Mutating a nanobody against thioredoxin

The target is thioredoxin: MAIDKVSDQSFDQDVLKSGSPVVVDFWAEWCGPCRMVAPILDEVSEELGDKLKIVKLNVDENPETASKYGIMSIPTLLLFKDGKIASRQVGAAPKAKLVQWINTSI

The starting nanobody, numbered sequentially along the chain: EVQLVESGGGLVQPGRSLTLSCAASGSIFSNAREGWYRQAPGKQRELVAAIFSDKIRYADSVKGRFTISRDNAKNSIYLQMNSLRPEDTALYYCARAEYSGIWHFYWGQGTQVTVSS

Structure prediction before any mutation:
Amino acid sequence: MAIDKVSDQSFDQDVLKSGSPVVVDFWAEWCGPCRMVAPILDEVSEELGDKLKIVKLNVDENPETASKYGIMSIPTLLLFKDGKIASRQVGAAPKAKLVQWINTSI
Amino acid sequence: EVQLVESGGGLVQPGRSLTLSCAASGSIFSNAREGWYRQAPGKQRELVAAIFSDKIRYADSVKGRFTISRDNAKNSIYLQMNSLRPEDTALYYCARAEYSGIWHFYWGQGTQVTVSS
């Protein structure tokens, strides 16, 4: 399944008010390592299914949210649970590491 | 480690021009992406202009009026703002992204631009 985009305008509804845990992928078009993470997140989404929602947020187009959550580097993944940050993963990582990180945090 | 210091803001009348400057302390400029953002009262922060390598982007609201430029010798970027309008009133931030295995962001403190009669 393709990972959906979220924006400064949709973040509250799509992430904070989500009934499932949400991983948000903070990225930008010019970020090489971010492009490496994207296909890995597709695989993670398929493996974890309904346990988790994965979305992505472009920090160039949505700087307000990036600033609000103190995103000082990319790629960065934030895991939200019940409208609050539950965990943070900075930098690219292989699938097994991301699945482990998510499973220990949800 | 990198500090960004904006200058050149102020109070100006509509139709006038201002030049904003952003000086970076520390390392000599290299493979960095630099840009200007602004935040008007009660509004969300937005990208105004960005430069990376030989590519420049502008927000639609400023195209044809604002010009971003870079002076590598002074480790500085500039924003030339012409034909200023009241809606350009905002706190303007300089931003830089540098790569060292991961992209790190640095932000200035902002310089106020007020366009009022």
């Amino acid at each position: 399944m393709a990972i959906d985009k979220v924006s400064d305008q949709s973040f509250d509804q799509d992430v904070l008010k989500s009934g499932s845990p949400v991983v948000v992928d903070f990225w930008a078009e010019w970020c090489g390592p971010c492009r490496m993470v994207a296909p890995i997140l597709d695989e993670v989404s398929e493996e974890l299914g309904d346990k988790l929602k994965i979305v992505k947020l472009n920090v160039d187009e949505n700087p307000e949210t990036a600033s609000k959550y103190g995103i000082m580097s990319i790629p960065t993944l934030l895991l939200f649970k019940d409208g609050k940050i539950a965990s943070r993963q900075v930098g690219a990582a292989p699938k097994a590491k991301l699945v482990q990180w998510i499973n220990t945090s949800i | 480690e990198v500090q960004l210091v904006e200058s050149g803001g102020g109070l100006v009348q509509p139709g006038r021009s201002l030049t904003l400057s952003c000086a970076a302390s520390g390392s000599i400029f290299s493979n960095a992406r630099e840009g200007w953002y602004r935040q008007a009262p009660g509004k969300q922060r937005e990208l105004v202009a960005a430069i990376f390598s030989d590519k420049i982007r502008y927000a639609d609201s400023v195209k044809g009026r604002f010009t971003i430029s870079r002076d590598n010798a002074k480790n500085s970027i500039y924003l030339q703002m012409n034909s200023l309008r009241p809606e350009d009133t905002a706190l303007y931030y300089c931003a830089r992204a540098e790569y060292s295995g991961i992209w790190h962001f640095y932000w200035g403190q902002g310089t106020q631009v007020t366009v009022s009669s």

All structures and effects on binding here are computed predictions, presumably reasonable guesses, and none has been measured.

1. Problem: How does W103Y, in the binder's CDR3, compare with the starting design? Solution: It outperforms the start in silico and becomes the incumbent. Like the tryptophan, Tyr103 lies against target Trp30 and Cys31 and forms a backbone hydrogen bond with target Ile74, but it also reaches target Pro33. Binder Ile102 meanwhile trades target Ile74 and Val90 for Pro75. The smaller ring may fit this largely nonpolar patch better.

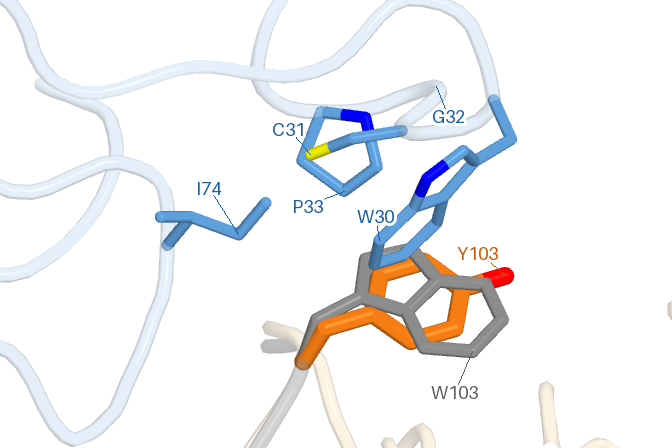
W103Y, with the old side chain in gray, the new one in orange, and target Trp30, Cys31, Gly32, Pro33 and Ile74 in blue. Here and below, any dashes link polar atoms that lie close in one sampled model; some don't hold up in repeat predictions, and the text doesn't count them.

2. Problem: What happens when CDR1 and CDR3 change together in R33S+Y103M? Solution: The calculation strongly disfavors the pair. In the incumbent, binder Arg33 rests on target Trp30 and forms a salt bridge with target Asp60. Serine lacks that reach and charge, while methionine lacks the ring of Tyr103. The mutant cannot be placed reliably on the target, and either mutation or both could be responsible.

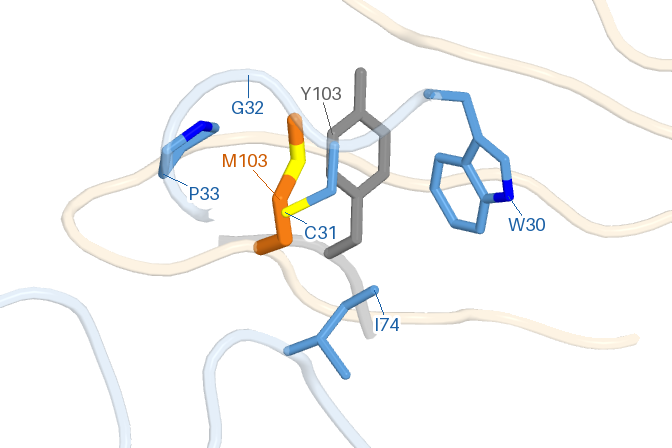
Y103M beside target Trp30, Cys31, Gly32, Pro33 and Ile74.

3. Problem: How do two methionines in CDR3, G101M+H104M, fare? Solution: This design is a poorer predicted binder and is dropped. Binder residue 101 still only grazes target Pro33, and Met104 meets target Ser73 as the histidine does, so the contacts do not explain the decline. Losing glycine's backbone freedom is one possible cost, but the round does not separate the mutations.

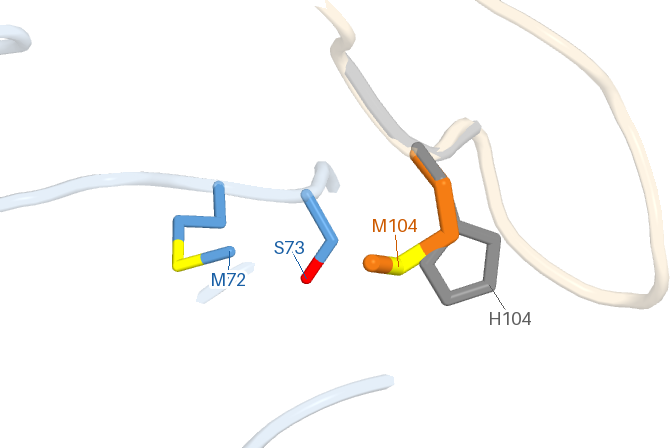
H104M next to target Met72 and Ser73.

4. Problem: What does R33W, an aromatic replacement in CDR1, do? Solution: It underperforms the incumbent by a wide margin in silico, and no dependable binding arrangement emerges. Tryptophan could in principle stack on target Trp30, but it cannot reproduce arginine's salt bridge with target Asp60. Its rigid bulk may also suit the space poorly.

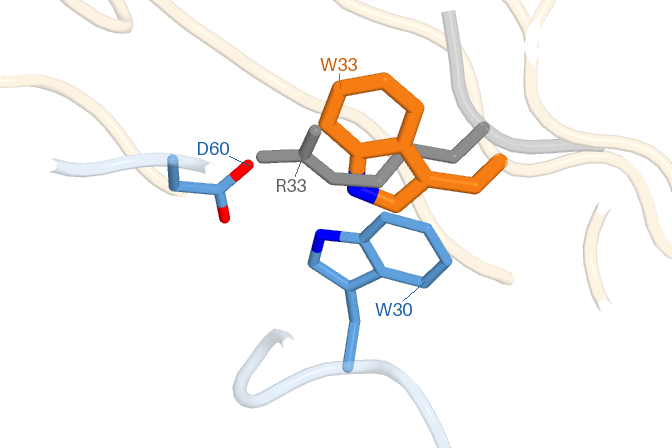
R33W with target Trp30 and Asp60.

5. Problem: What follows from enlarging a small CDR3 side chain with A97F? Solution: The mutation is computed to be unfavorable, so Ala97 stays. Both residues contact target Trp30, but with Phe97 present, binder Phe105 loses Trp30 and picks up target Ile71. The salt bridge from binder Arg57 to target Asp60 also disappears. The added ring seems to compete with a neighbor for an already occupied surface.

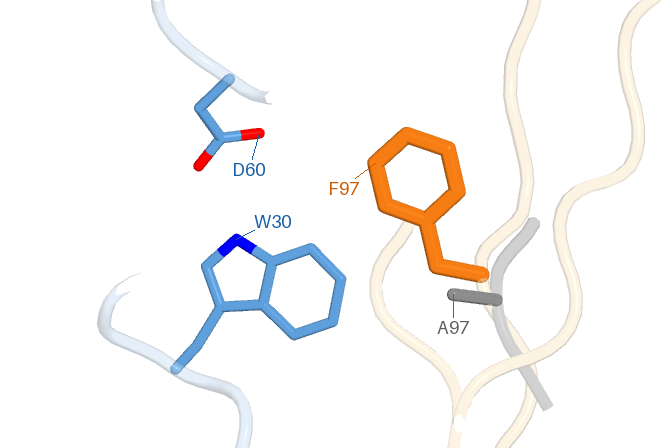
A97F near target Trp30 and Asp60.

6. Problem: How does R33M, which keeps a long, flexible side chain in CDR1, compare? Solution: It is a much poorer predicted binder, with an uncertain placement on the target. Methionine resembles the nonpolar stem of arginine but has no flat, charged guanidinium group to lay against target Trp30 or pair with target Asp60. Length and flexibility alone appear insufficient.

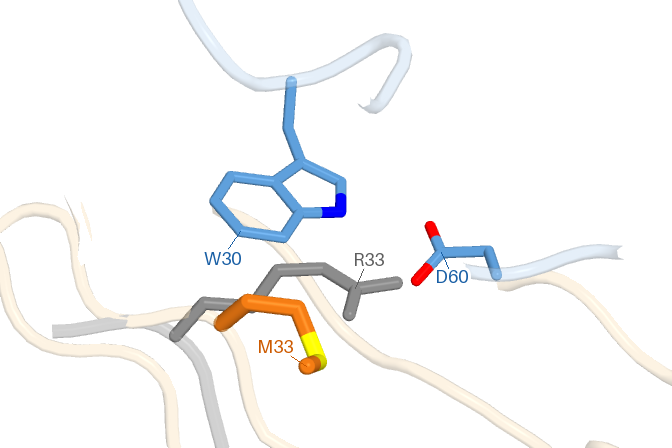
R33M alongside target Trp30 and Asp60.

7. Problem: What is the effect of two conservative mutations, R33K+Y103F? Solution: Together they are computed to be highly unfavorable, and the complex is too uncertain to read new contacts from. Lysine keeps the positive charge but loses the guanidinium shape, and phenylalanine keeps the ring but loses the hydroxyl. The earlier results at binder position 33 make lysine a plausible cause, though Y103F is not tested alone.

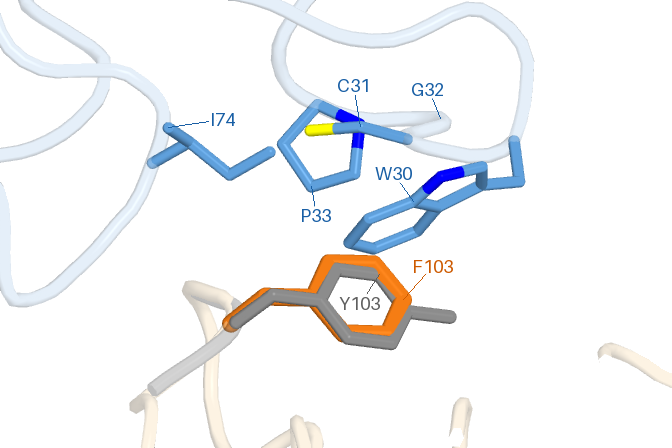
Y103F with target Trp30, Cys31, Gly32, Pro33 and Ile74.

8. Problem: What happens with Y103I by itself in CDR3? Solution: The calculation heavily disfavors it and finds no trustworthy fit to the target, even with binder Arg33 intact. Tyr103 spans target Trp30, Cys31 and Pro33, a surface that a short, branched side chain probably cannot cover. Since tryptophan and tyrosine both support a defined complex, an aromatic ring appears important here.

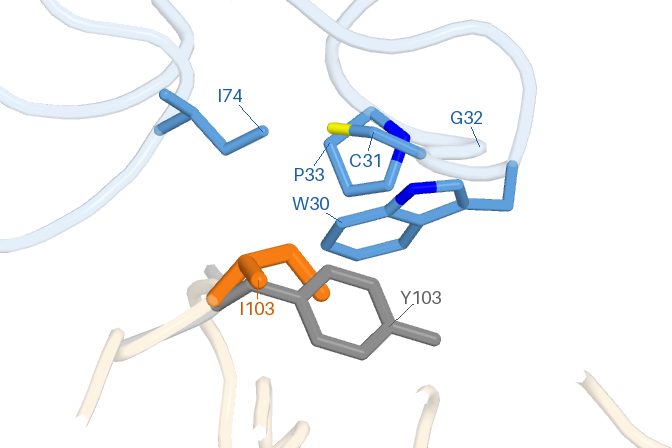
Y103I near target Trp30, Cys31, Gly32, Pro33 and Ile74.

9. Problem: How does the design respond to F105P, farther along CDR3? Solution: It underperforms in silico. Phe105 touches target Trp30, Met72, Ser73 and Ile74, and its backbone hydrogen bonds to that of Met72. Proline, which has no backbone NH to donate, keeps no consistent contact. The binder shifts: its Arg33 and Tyr37 settle against target Asp60, while its Gln44, Arg45 and Arg57 lose their links to target Asp8, Pro63 and Asp60, respectively. Lost packing and lost backbone pairing probably both contribute.

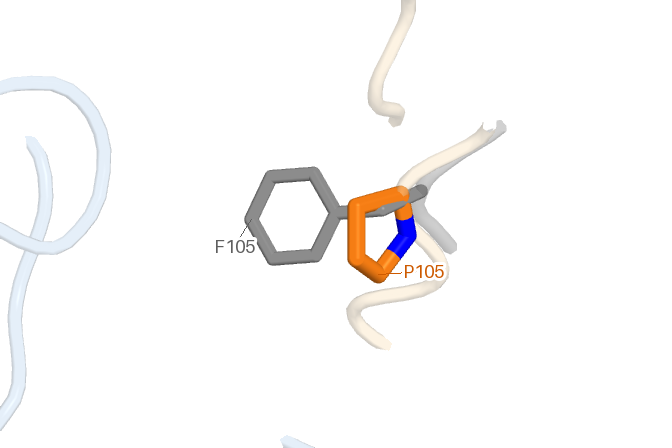
F105P, with the old binder laid onto the new pose and no target residue close enough to draw.

10. Problem: What does a larger ring in CDR2, F52W, bring? Solution: The result is a poorer predicted binder, and Phe52 is retained. Either ring lies against target Trp30, so the extra size reaches no new partner. Elsewhere, binder Gln44 gains a hydrogen bond to target Glu64 and leaves target Asp8. These changes offer no clear explanation.

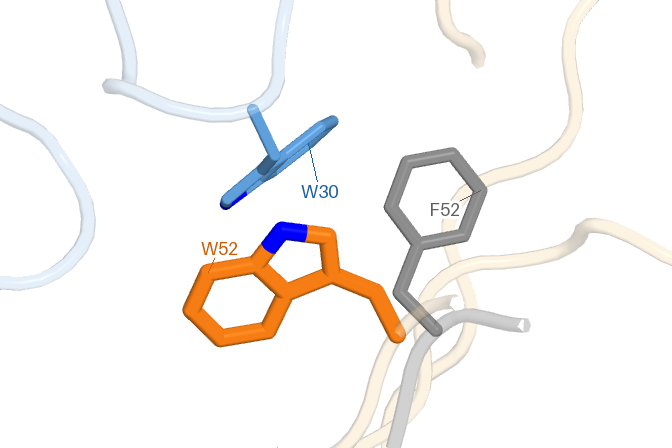
F52W beside target Trp30.

11. Problem: How do opposite charges in CDR3, A97D+F105R, fare? Solution: They are computed to be very unfavorable, leaving no credible placement of the binder. Ala97 and Phe105 both contact target Trp30, and Phe105 also covers nonpolar target Met72 and Ile74. Stripping water from charged groups to bury them there is likely costly, although the share due to each mutation is unknown.

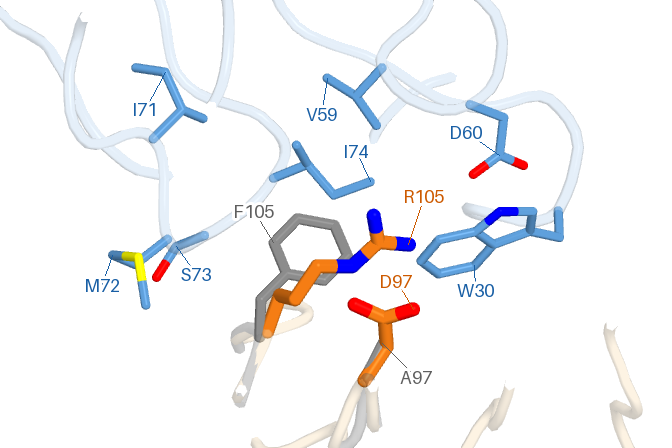
A97D+F105R with target Trp30, Val59, Asp60, Ile71, Met72, Ser73 and Ile74.

12. Problem: What comes of I102T, a smaller and more polar CDR3 residue? Solution: It roughly ties the incumbent in silico and is not carried forward. Ile102 contacts target Ser73 and Pro75, whereas Thr102 contacts target Ile74. Binder His104 also gains packing against target Met72 and a hydrogen bond to its backbone. The gains and losses may simply offset each other.

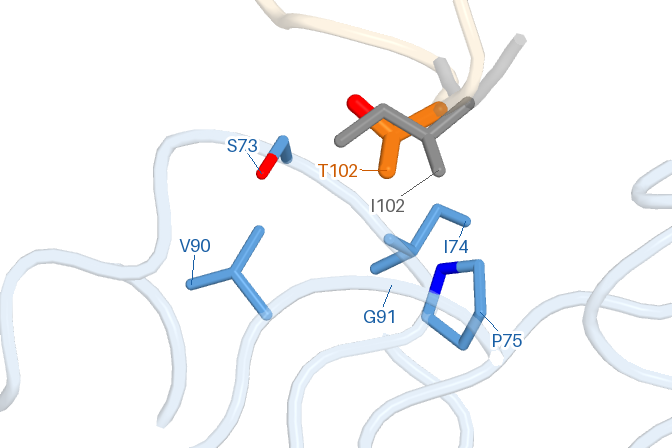
I102T among target Ser73, Ile74, Pro75, Val90 and Gly91.

13. Problem: Where does H104I, in the same loop, stand against the incumbent? Solution: The calculation finds little difference, so His104 remains. The histidine lies against target Ser73, while isoleucine only brushes target Met72 and Ser73. That this contact can loosen without evident cost suggests the side chain contributes little.

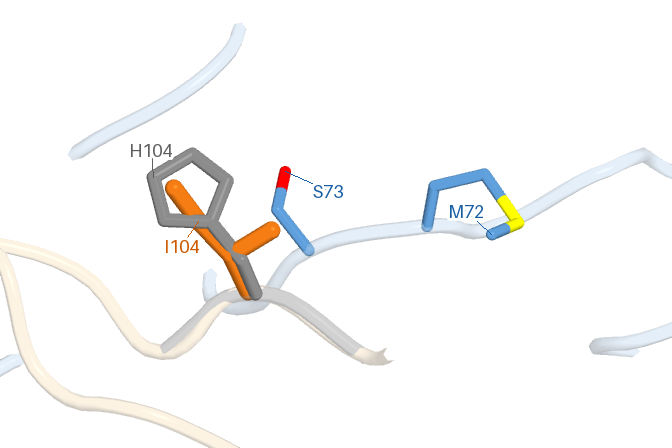
H104I near target Met72 and Ser73.

14. Problem: What is the outcome of Y99I+G101L, two aliphatic replacements in CDR3? Solution: The design is a far poorer predicted binder, whose position on the target is unresolved. In the incumbent, Tyr99 rests on target Pro33 and Gly101 skims it. Aromatic rings pack well against proline, and glycine permits tight turns, so the pair may remove useful packing, distort the loop, or both.

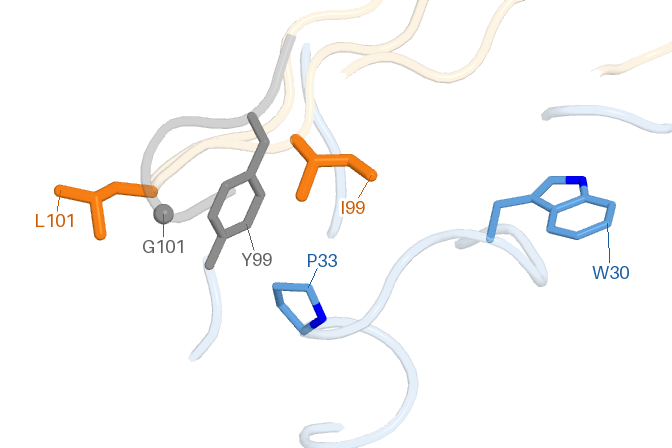
Y99I+G101L with target Trp30 and Pro33.

15. Problem: How does F29S+I102L, spanning CDR1 and CDR3, turn out? Solution: The calculation favors the pair, and both mutations join W103Y in the incumbent. Binder residue 29 has no persistent target contact before or after. Leu102 keeps target Ser73 and exchanges Pro75 for Ile74, while binder Gln44 leaves target Asp8 and hydrogen bonds to target Glu64. Leucine's different branching may fit better, but an indirect effect of Ser29 cannot be excluded.

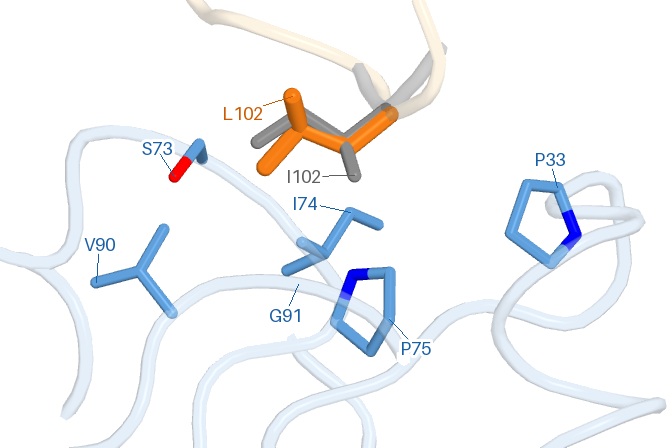
I102L with target Pro33, Ser73, Ile74, Pro75, Val90 and Gly91.

16. Problem: What does the CDR3 mutation H104V do in this background? Solution: It is computed to be about neutral, and the incumbent stands. Valine replaces histidine's packing against target Ser73 with glancing contact to target Met72 and Ser73, just as isoleucine does. This supports the inference that binder position 104 is fairly tolerant.

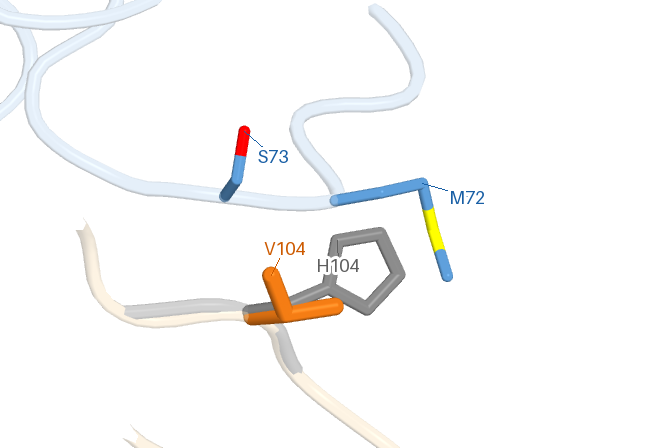
H104V beside target Met72 and Ser73.

17. Problem: What happens when F105L makes an aromatic CDR3 residue aliphatic? Solution: The mutant outperforms the incumbent in silico and replaces it. Leu105 gives up target Ser73 but keeps Trp30, Met72 and Ile74, along with the backbone hydrogen bond to Met72. In the binder's framework, Tyr37 now touches and hydrogen bonds to target Asp60, and Arg45 hydrogen bonds to the backbone of target Val59. Binder Arg33 loses its salt bridge with Asp60, and binder Gln44 parts from target Glu64. Leucine may let the framework settle differently while preserving the anchoring that proline loses.

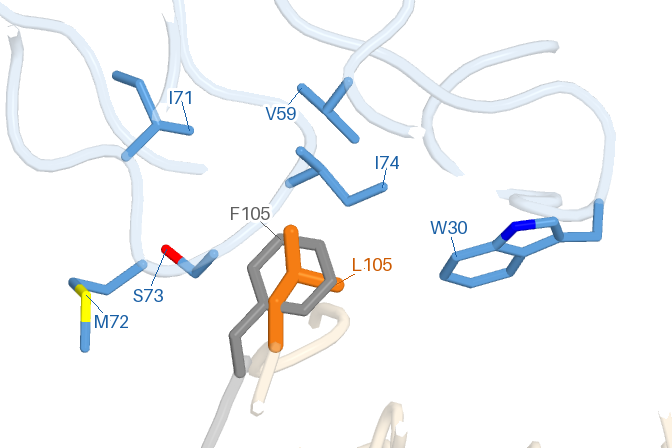
F105L among target Trp30, Val59, Ile71, Met72, Ser73 and Ile74.

The best design overall, F29S+I102L+W103Y+F105L, is a far better predicted binder than the start and has a confidently modelled interface: EVQLVESGGGLVQPGRSLTLSCAASGSISSNAREGWYRQAPGKQRELVAAIFSDKIRYADSVKGRFTISRDNAKNSIYLQMNSLRPEDTALYYCARAEYSGLYHLYWGQGTQVTVSS

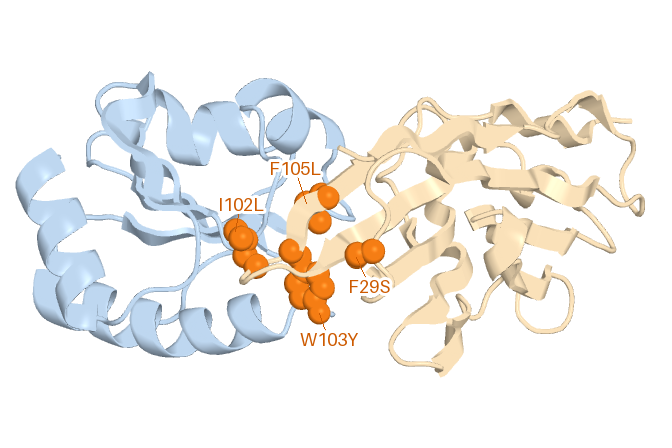
The whole final complex, with the target in pale blue, the binder in pale orange, and side chains that differ from the start as orange spheres.

Against thioredoxin, the predictions favor a binder that surrounds target Trp30 and pairs its CDR3 backbone with target Met72 and Ile74. Binder positions 103 and 105 do both jobs. Position 103 appears to need an aromatic ring, with tyrosine preferred to tryptophan. Position 105 suits a nonpolar residue capable of backbone pairing, with leucine preferred to phenylalanine.

Binder Arg33, Phe52 and a small Ala97 complete the packing around target Trp30. Every design that replaces Arg33 is strongly disfavored, yet the best design lacks its salt bridge, so its fit against Trp30 may matter more than that charge pair. Framework Tyr37 and Arg45 supply the hydrogen bonds around target Val59 and Asp60. Binder positions 102 and 104 allow more variety, and the gain seen with Leu102 cannot be separated from Ser29.

The predictions argue against larger rings at binder positions 52 and 97, isoleucine at 103 and proline at 105. On the evidence of paired mutations only, they also discourage charges at 97 and 105, and replacing Gly101 together with Tyr99 or His104.